The target is an archaeal HTH asnC-type domain-containing protein.

Target sequence: MGLDEKDLKILEILKQNAKLTTSQISKKTKIPITTVYNRIKGLENGGVIKGYTVMLNHKLLGEEVLVYILVTVNYNVPGKKVSQEVIANQIKKSQNVEEVNITTGEKDIIVKARFGSISQLNDFVTKTLRNIEGVDKTQTMVVLSEI

Starting minibinder sequence: GRREEEAFLLAAIFAADQLTRRELRELLRKAGGSDRGDLDRYVREVVKDPDRLREVMEQVDEGRREMERAEQ

Predicted starting complex, target first:
């Protein structure tokens, strides 16, 4: 489905502030209110807009530790079919995990996660992540500063 | 204090990254009721190959140094 200039203008504004009303978006874009409403519904129904979320101040939530963990998968597990997708989905189920991606290169999976402490990170790596069947090696990269 | 505890925990994480699943389980079993200052000893007890041990200990030391960098 092709998107036109009106769709792209609406999406750009929603990416900046999704709490804006159709009236506010209409004023900013010079697109009639009814058109804005119909376009947003079309974008939602067509799957271009998958959902809405919030941006959080993780420091104020006590989630000051941000990590990226590179994961290597061991495919030589006797009697088991080892799948990167199954492992990635299993990792994604953990409450502290924000993103899981299967990548090219020497590492198989990259995990983005947040914790309230290094102690919580330690427990996740040693007791949760490394206990997932098929997870071989990890490389933990603690973010020193978010820009 | 908190600074020393965080450096220890980061060193433990970096060590765990280098251990096999079996070695990690043994490390966790040994460390479960022990003084936190014994990480180096526990790693030496579970990693038998001298070349691997050298590499793991380098990562332990890197974890300690990374906490020092994080506070600057």
């Amino acid at each position: 489905m092709g998107l036109d200039e009106k769709d792209l203008k609406i999406l750009e504004i929603l990416k900046q502030n999704a709490k804006l009303t159709t009236s506010q978006i209409s004023k900013k874009t010079k697109i009639p209110i009814t058109t804005v409403y119909n376009r947003i519904k079309g974008l939602e129904n067509g799957g271009v807009i998958k959902g809405y979320t919030v941006m959080l101040n993780h420091k104020l939530l006590g989630e000051e530790v941000l990590v990226y963990i590179l994961v290597t998968v061991n495919y030589n597990v006797p009697g088991k079919k080892v799948s990167q997708e199954v492992i990635a989905n299993q990792i994604k189920k953990s409450q502290n995990v924000e993103e899981v991606n299967i990548t090219t290169g020497e590492k198989d999976i990259i995990v983005k996660a947040r914790f309230g402490s290094i102690s919580q990170l330690n427990d996740f790596v040693t007791k949760t992540l490394r206990n997932i069947e098929g997870v071989d090696k990890t490389q933990t990269m603690v973010v020193l500063s978010e820009i | 204090g908190r600074r020393e505890e965080e450096a220890f925990l980061l060193a433990a994480i970096f060590a765990a990254d280098q251990l096999t699943r079996r070695e990690l389980r043994e490390l966790l079993r040994k460390a479960g009721g022990s003084d936190r200052g014994d990480l180096d000893r526990y790693v030496r007890e579970v990693v038998k190959d001298p070349d691997r041990l050298r590499e793991v200990m380098e990562q332990v030391d890197e974890g300690r140094r990374e906490m020092e960098r994080a506070e600057q």

All structures and outcomes here are computed rather than measured, so each effect on binding is a prediction.

Taken alone, the binder mutation V56A is predicted to loosen binding relative to the starting design, which serves as the reference until a mutant improves on it. V56, in helix 4, has no consistent contact with the target, and the alanine mutant has no reliably modeled binding position. Interface contacts do not explain the loss.

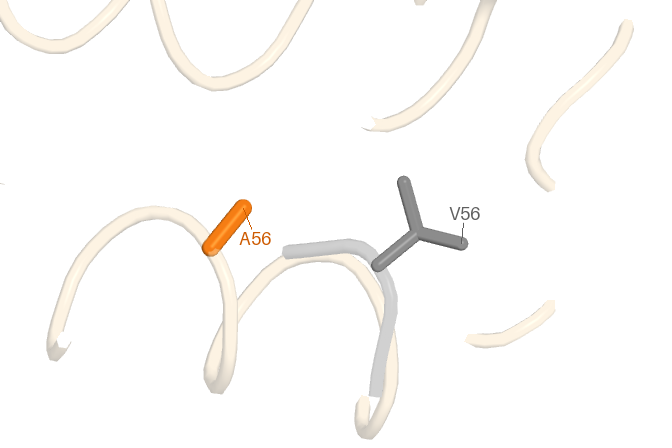
V56A overlaid on the reference pose, with the old side chain gray and the new one orange; target residues, blue in close-ups, are too distant to appear here. Only one of the repeated predictions is pictured each time, with dashes for its possible hydrogen bonds; only those that persist from model to model count as bonds in the text.

For D17H, the predicted change in binding is a decrease from the reference. D17, in helix 1, lies against target strand residues T138, Q139 and T140, hydrogen bonding to both threonines and to the T140 backbone. The mutant cannot be placed with confidence, but a bulkier imidazole probably cannot reproduce the bonding geometry of the carboxylate.

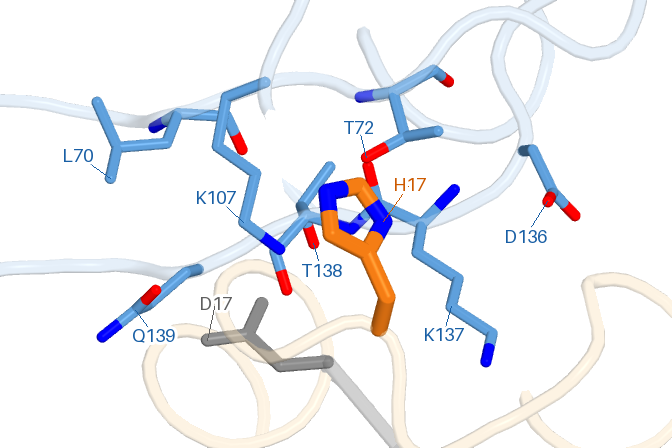
D17H overlaid on the reference pose, with target residues including K137, T138 and Q139.

When R21V is modeled, the complex is less stable than that of the reference. R21, in helix 2, hydrogen bonds to the backbone of target R130. The mutant's placement is uncertain, though valine's short side chain has no donor for this bond, which may account for the loss.

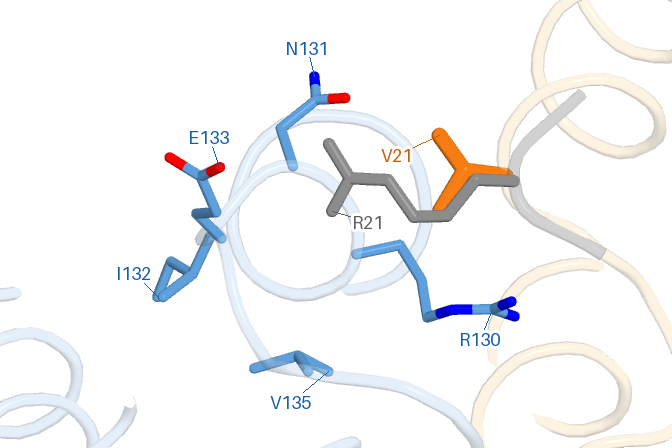
R21V overlaid on the reference pose, with target residues including R130, N131 and I132.

The L24S mutant is expected to bind more weakly than the reference. L24, in helix 2, rests against target T126 and R130. No dependable arrangement emerges with serine, which is probably too small and polar to cover the nonpolar parts of these residues.

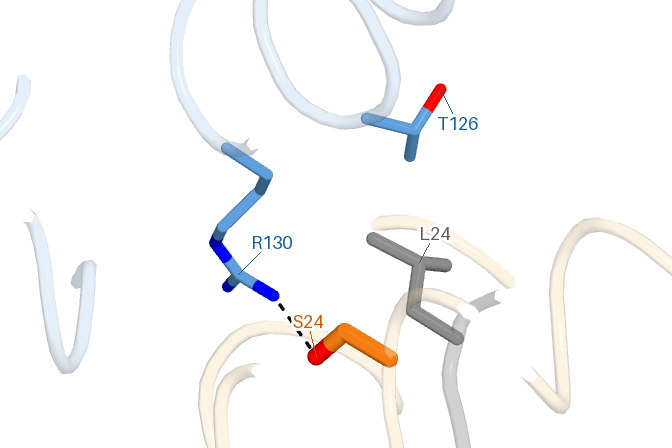
L24S with target T126 and R130.

On its own, D17W is predicted to bind less tightly than the reference. The bound position is unresolved. The large indole lacks the acceptor oxygens of aspartate, so it plausibly forfeits the hydrogen bonding to target T138 and T140.

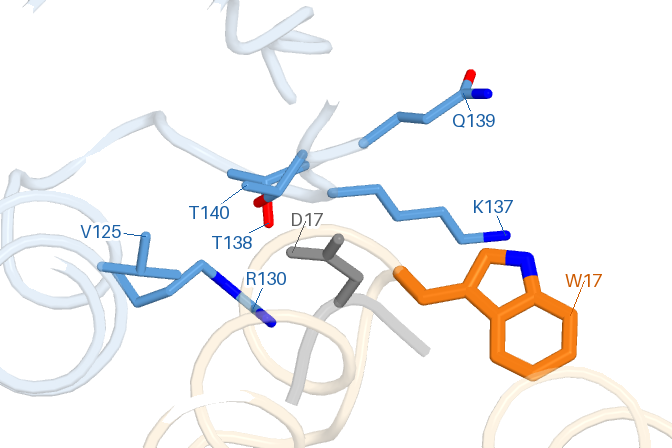
D17W overlaid on the reference pose, with target residues including T138, Q139 and T140.

The computed effect of T20W is a decrease in binding relative to the reference. T20, in the loop between helices 1 and 2, only grazes target R130, and the mutant has no well-defined binding mode. The loop may accommodate a large ring poorly, but the contacts do not establish a cause.

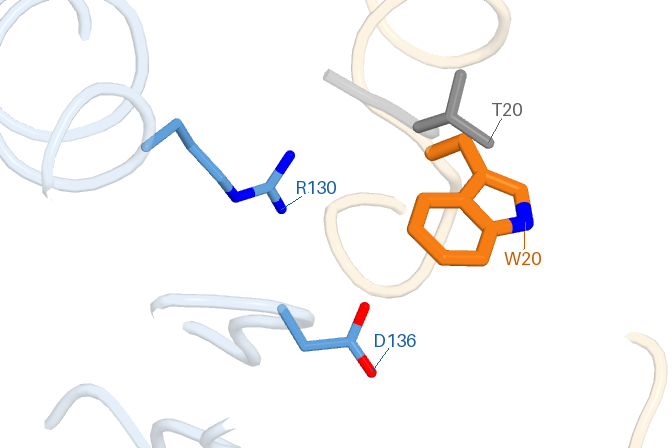
T20W with target R130 and D136.

Modeling E66D gives a less stable complex than the reference. E66, in helix 4, makes marginal contact with target L144. Aspartate keeps the charge on a shorter side chain, yet the mutant cannot be positioned reliably, a result that so slight a contact does not explain.

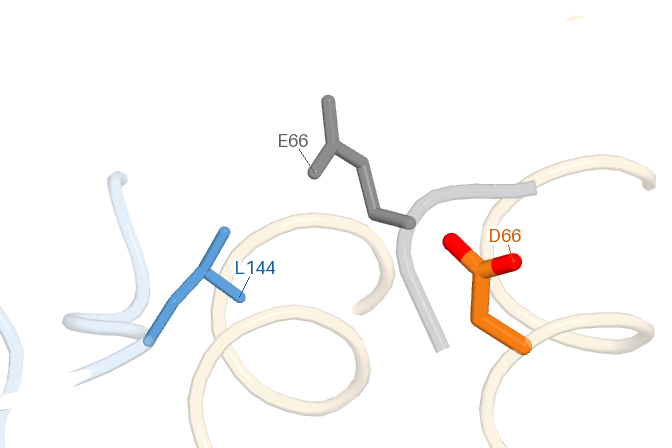
E66D overlaid on the reference pose, with target L144.

L24H is expected to show weaker binding than the reference. Its contacts are uncertain, but histidine replaces the aliphatic surface facing target T126 and R130 with a polar ring. Together with L24S, this suggests that the site prefers a nonpolar side chain.

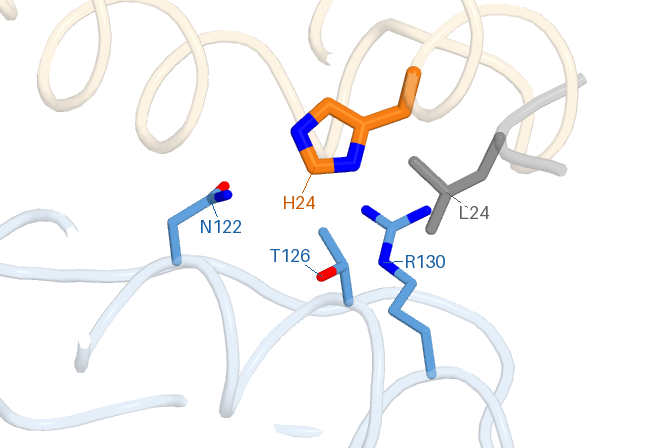
L24H with target N122, T126 and R130.

In isolation, L10R is predicted to hold the target less tightly than the reference. L10, in helix 1, lightly brushes target I118 and V142. The arginine mutant yields no trustworthy complex, possibly because a charged group is poorly suited to these hydrophobic neighbors.

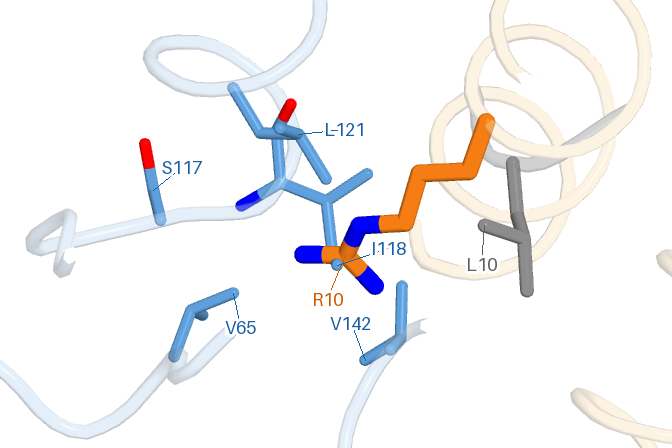
L10R overlaid on the reference pose, with target residues including I118, L121 and V142.

For L28F, predicted binding falls below that of the reference. L28, in helix 2, just reaches target T126, and the mutant's position is unsettled. A rigid ring may fit poorly here, although the contacts offer little evidence.

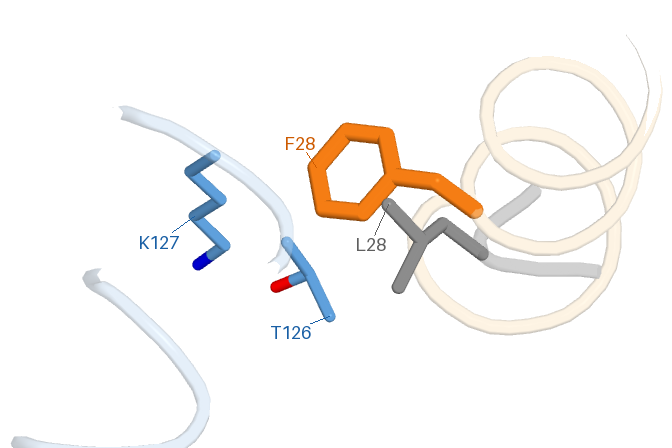
L28F with target T126 and K127.

When D17Q is modeled, the complex is destabilized relative to the reference. No secure placement is obtained. Glutamine can still hydrogen bond, so the loss suggests that target T138 and T140 favor the length or charge of aspartate over polarity alone.

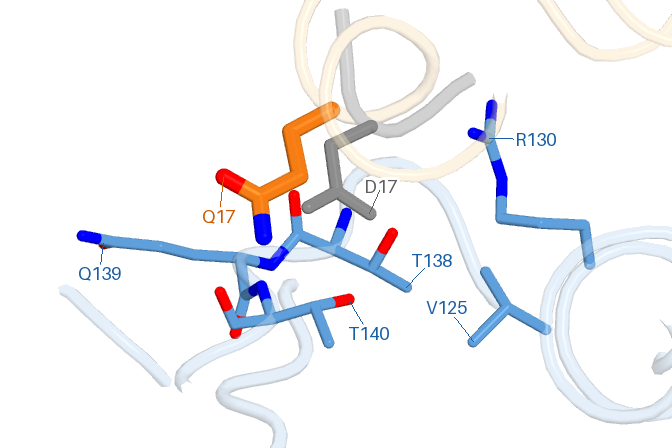
D17Q overlaid on the reference pose, with target residues including T138, Q139 and T140.

The F14S mutant is expected to be a weaker binder than the reference. F14, in helix 1, has only glancing contact with target T140, and the serine mutant has no clear bound orientation. The ring might support the binder's own fold, but its target contact leaves the result unexplained.

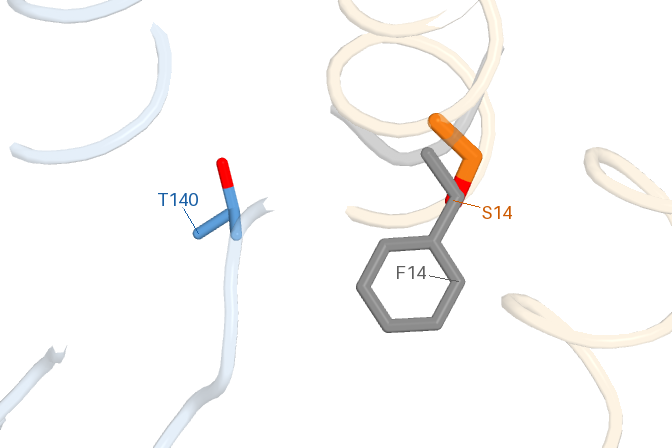
F14S with target T140.

Taken alone, L9N is predicted to bind far more tightly than the reference. L9, in helix 1, sits against target I118 and S119. Asparagine keeps these contacts and also engages target N122, to which it hydrogen bonds. An amide of about leucine's size probably succeeds by filling the same space while giving N122 a polar partner. L9N is carried forward in the new reference.

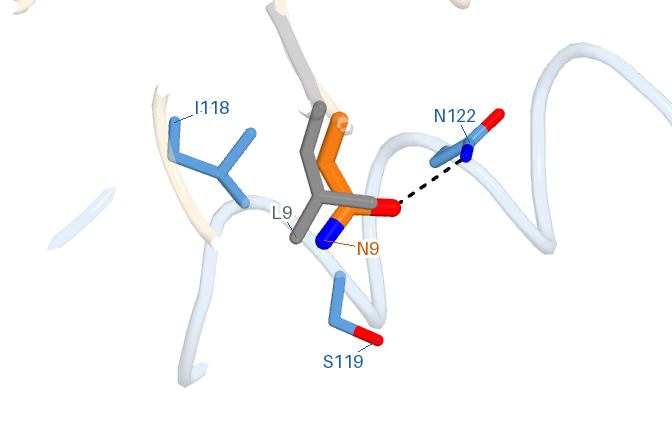
L9N with target I118, S119 and N122.

The predicted change for A70L is an increase in binding over the L9N reference. A70, in helix 4, has no persistent target contact, whereas leucine reaches target V142 and L144. Elsewhere, binder L10 and M67 settle against target I118, and binder E6 gains a hydrogen bond to the I118 backbone. The larger side chain appears to cover a hydrophobic patch and help seat helices 1 and 4. A70L joins L9N in the reference.

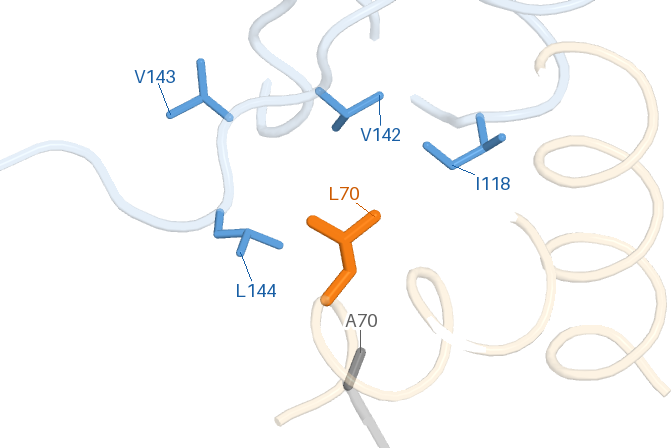
A70L with target I118, V142, V143 and L144.

When A12F is modeled, the complex is stabilized relative to the reference. A12, in helix 1, scarcely reaches target N122, while phenylalanine lies against both N122 and T126, a turn apart on the target helix. Binder E6 also gains a hydrogen bond to the backbone of target S119. The ring probably fills space that alanine leaves open. A12F is retained alongside L9N and A70L.

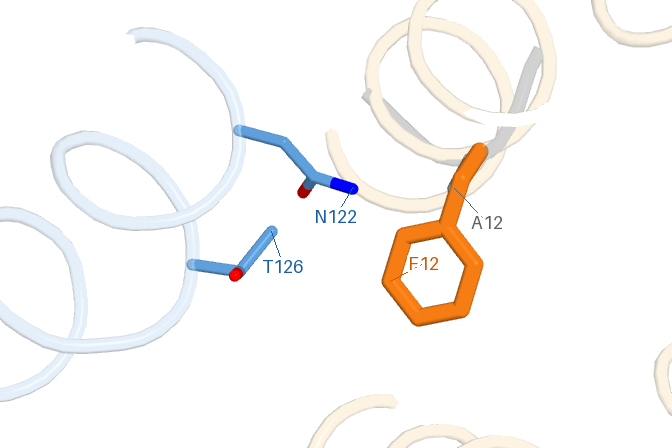
A12F with target N122 and T126.

The L10G mutant is expected to bind much more weakly than this reference. L10 now rests on target I118, a contact that glycine almost abolishes. Binder L70 gains contact with I118, apparently without compensating. Glycine may also destabilize helix 1, and both this mutant and L10R are consistent with a need for a hydrophobic side chain here.

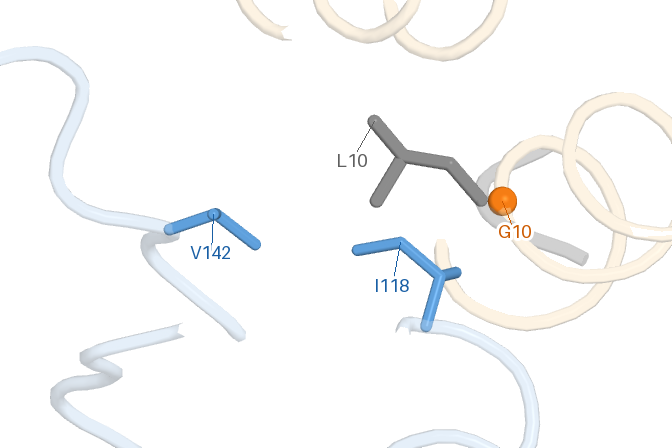
L10G with target I118 and V142.

As a single change to the reference, F12W is predicted to bind far less tightly. Tryptophan loses the contact of F12 with target T126 and only skims target N122, although binder R21 gains a hydrogen bond to the backbone of target N131. The site seems selective for size and shape, with alanine too small and the indole too bulky to lie where the phenyl ring does.

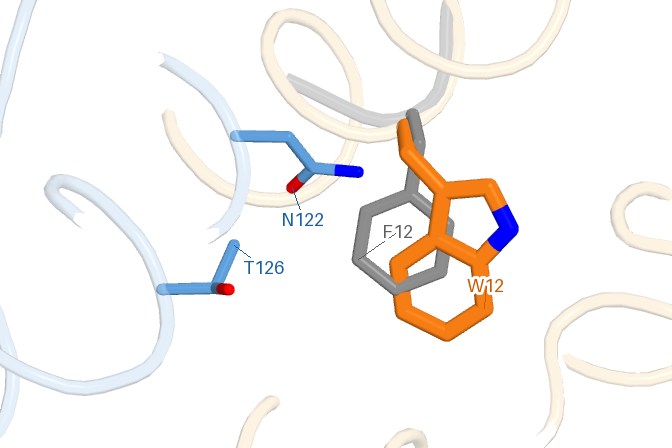
F12W with target N122 and T126.

For D17Q, now made in the reference carrying L9N, A12F and A70L, the computed change is a large decrease in binding. Glutamine keeps the contact with target Q139 and the bond to the T140 backbone but loses the other interactions with T138 and T140. Binder L28 and M67 also lose their hold on target T126 and I118, respectively. The longer side chain may both disrupt the polar network and shift the binder.

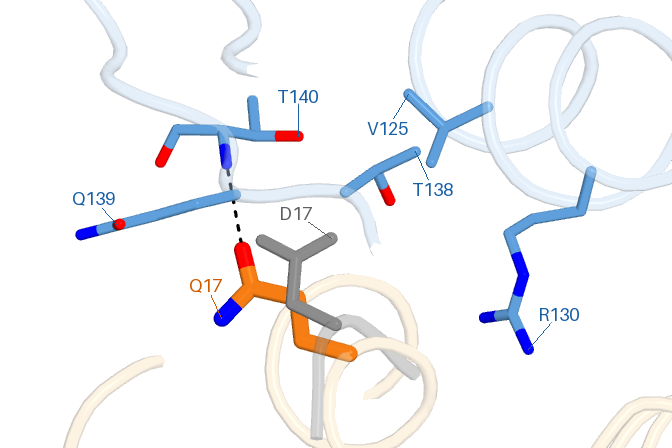
D17Q with target V125, R130, T138, Q139 and T140.

When D17S is modeled, the complex is strongly destabilized relative to the reference. Serine retains only a faint contact with target T138 and none of aspartate's hydrogen bonds to the strand, presumably because it is too short. Binder E6 also loses its bonds to the backbone of target I118 and S119. As with histidine, tryptophan and glutamine, the result points to a need for aspartate's particular reach and carboxylate.

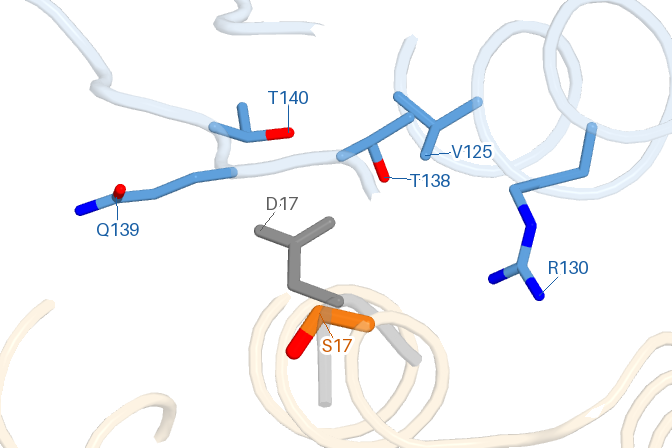
D17S with target V125, R130, T138, Q139 and T140.

The best design in the series combines L9N, A12F and A70L. It is predicted to bind far better than the starting design, and its interface is modeled with confidence.

Final sequence: GRREEEAFNLAFIFAADQLTRRELRELLRKAGGSDRGDLDRYVREVVKDPDRLREVMEQVDEGRREMERLEQ

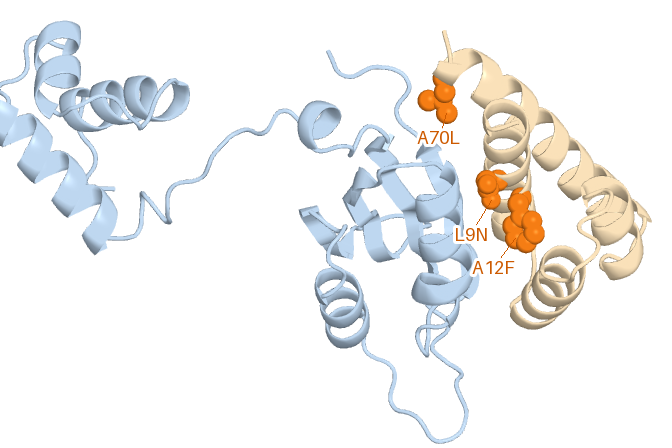
The final complex, with the target pale blue, the binder pale orange and the side chains that differ from the start as orange spheres.

The predictions favor a binder whose first helix engages both a helix and a strand of the target. On the strand, they favor aspartate at binder position 17, hydrogen bonded to target T138 and T140. Along the target helix, they favor a small amide at position 9 to pair with N122, a phenyl ring at position 12 against N122 and T126, and leucine at position 10 against I118. Binder E6 bonds to the backbone of target I118 and S119, and binder I13 bridges target L121, N122 and T140, although neither position is varied here.

Around target R130, the favored design keeps hydrogen bonds from the backbone of binder A16 and L19, a long donor such as arginine at position 21, and leucine at position 24, with binder L28 beside target T126. In helix 4, leucine at position 70 covers target V142 and L144, accompanied by binder M67 on target I118 and binder R69 on target L144.

The predictions argue against replacing binder D17, placing arginine or glycine at position 10, making position 24 polar, shortening R21 to valine, or enlarging F12 to tryptophan. They also favor keeping binder F14, T20, L28, V56 and E66 over the substitutions tried, for reasons the contacts leave open.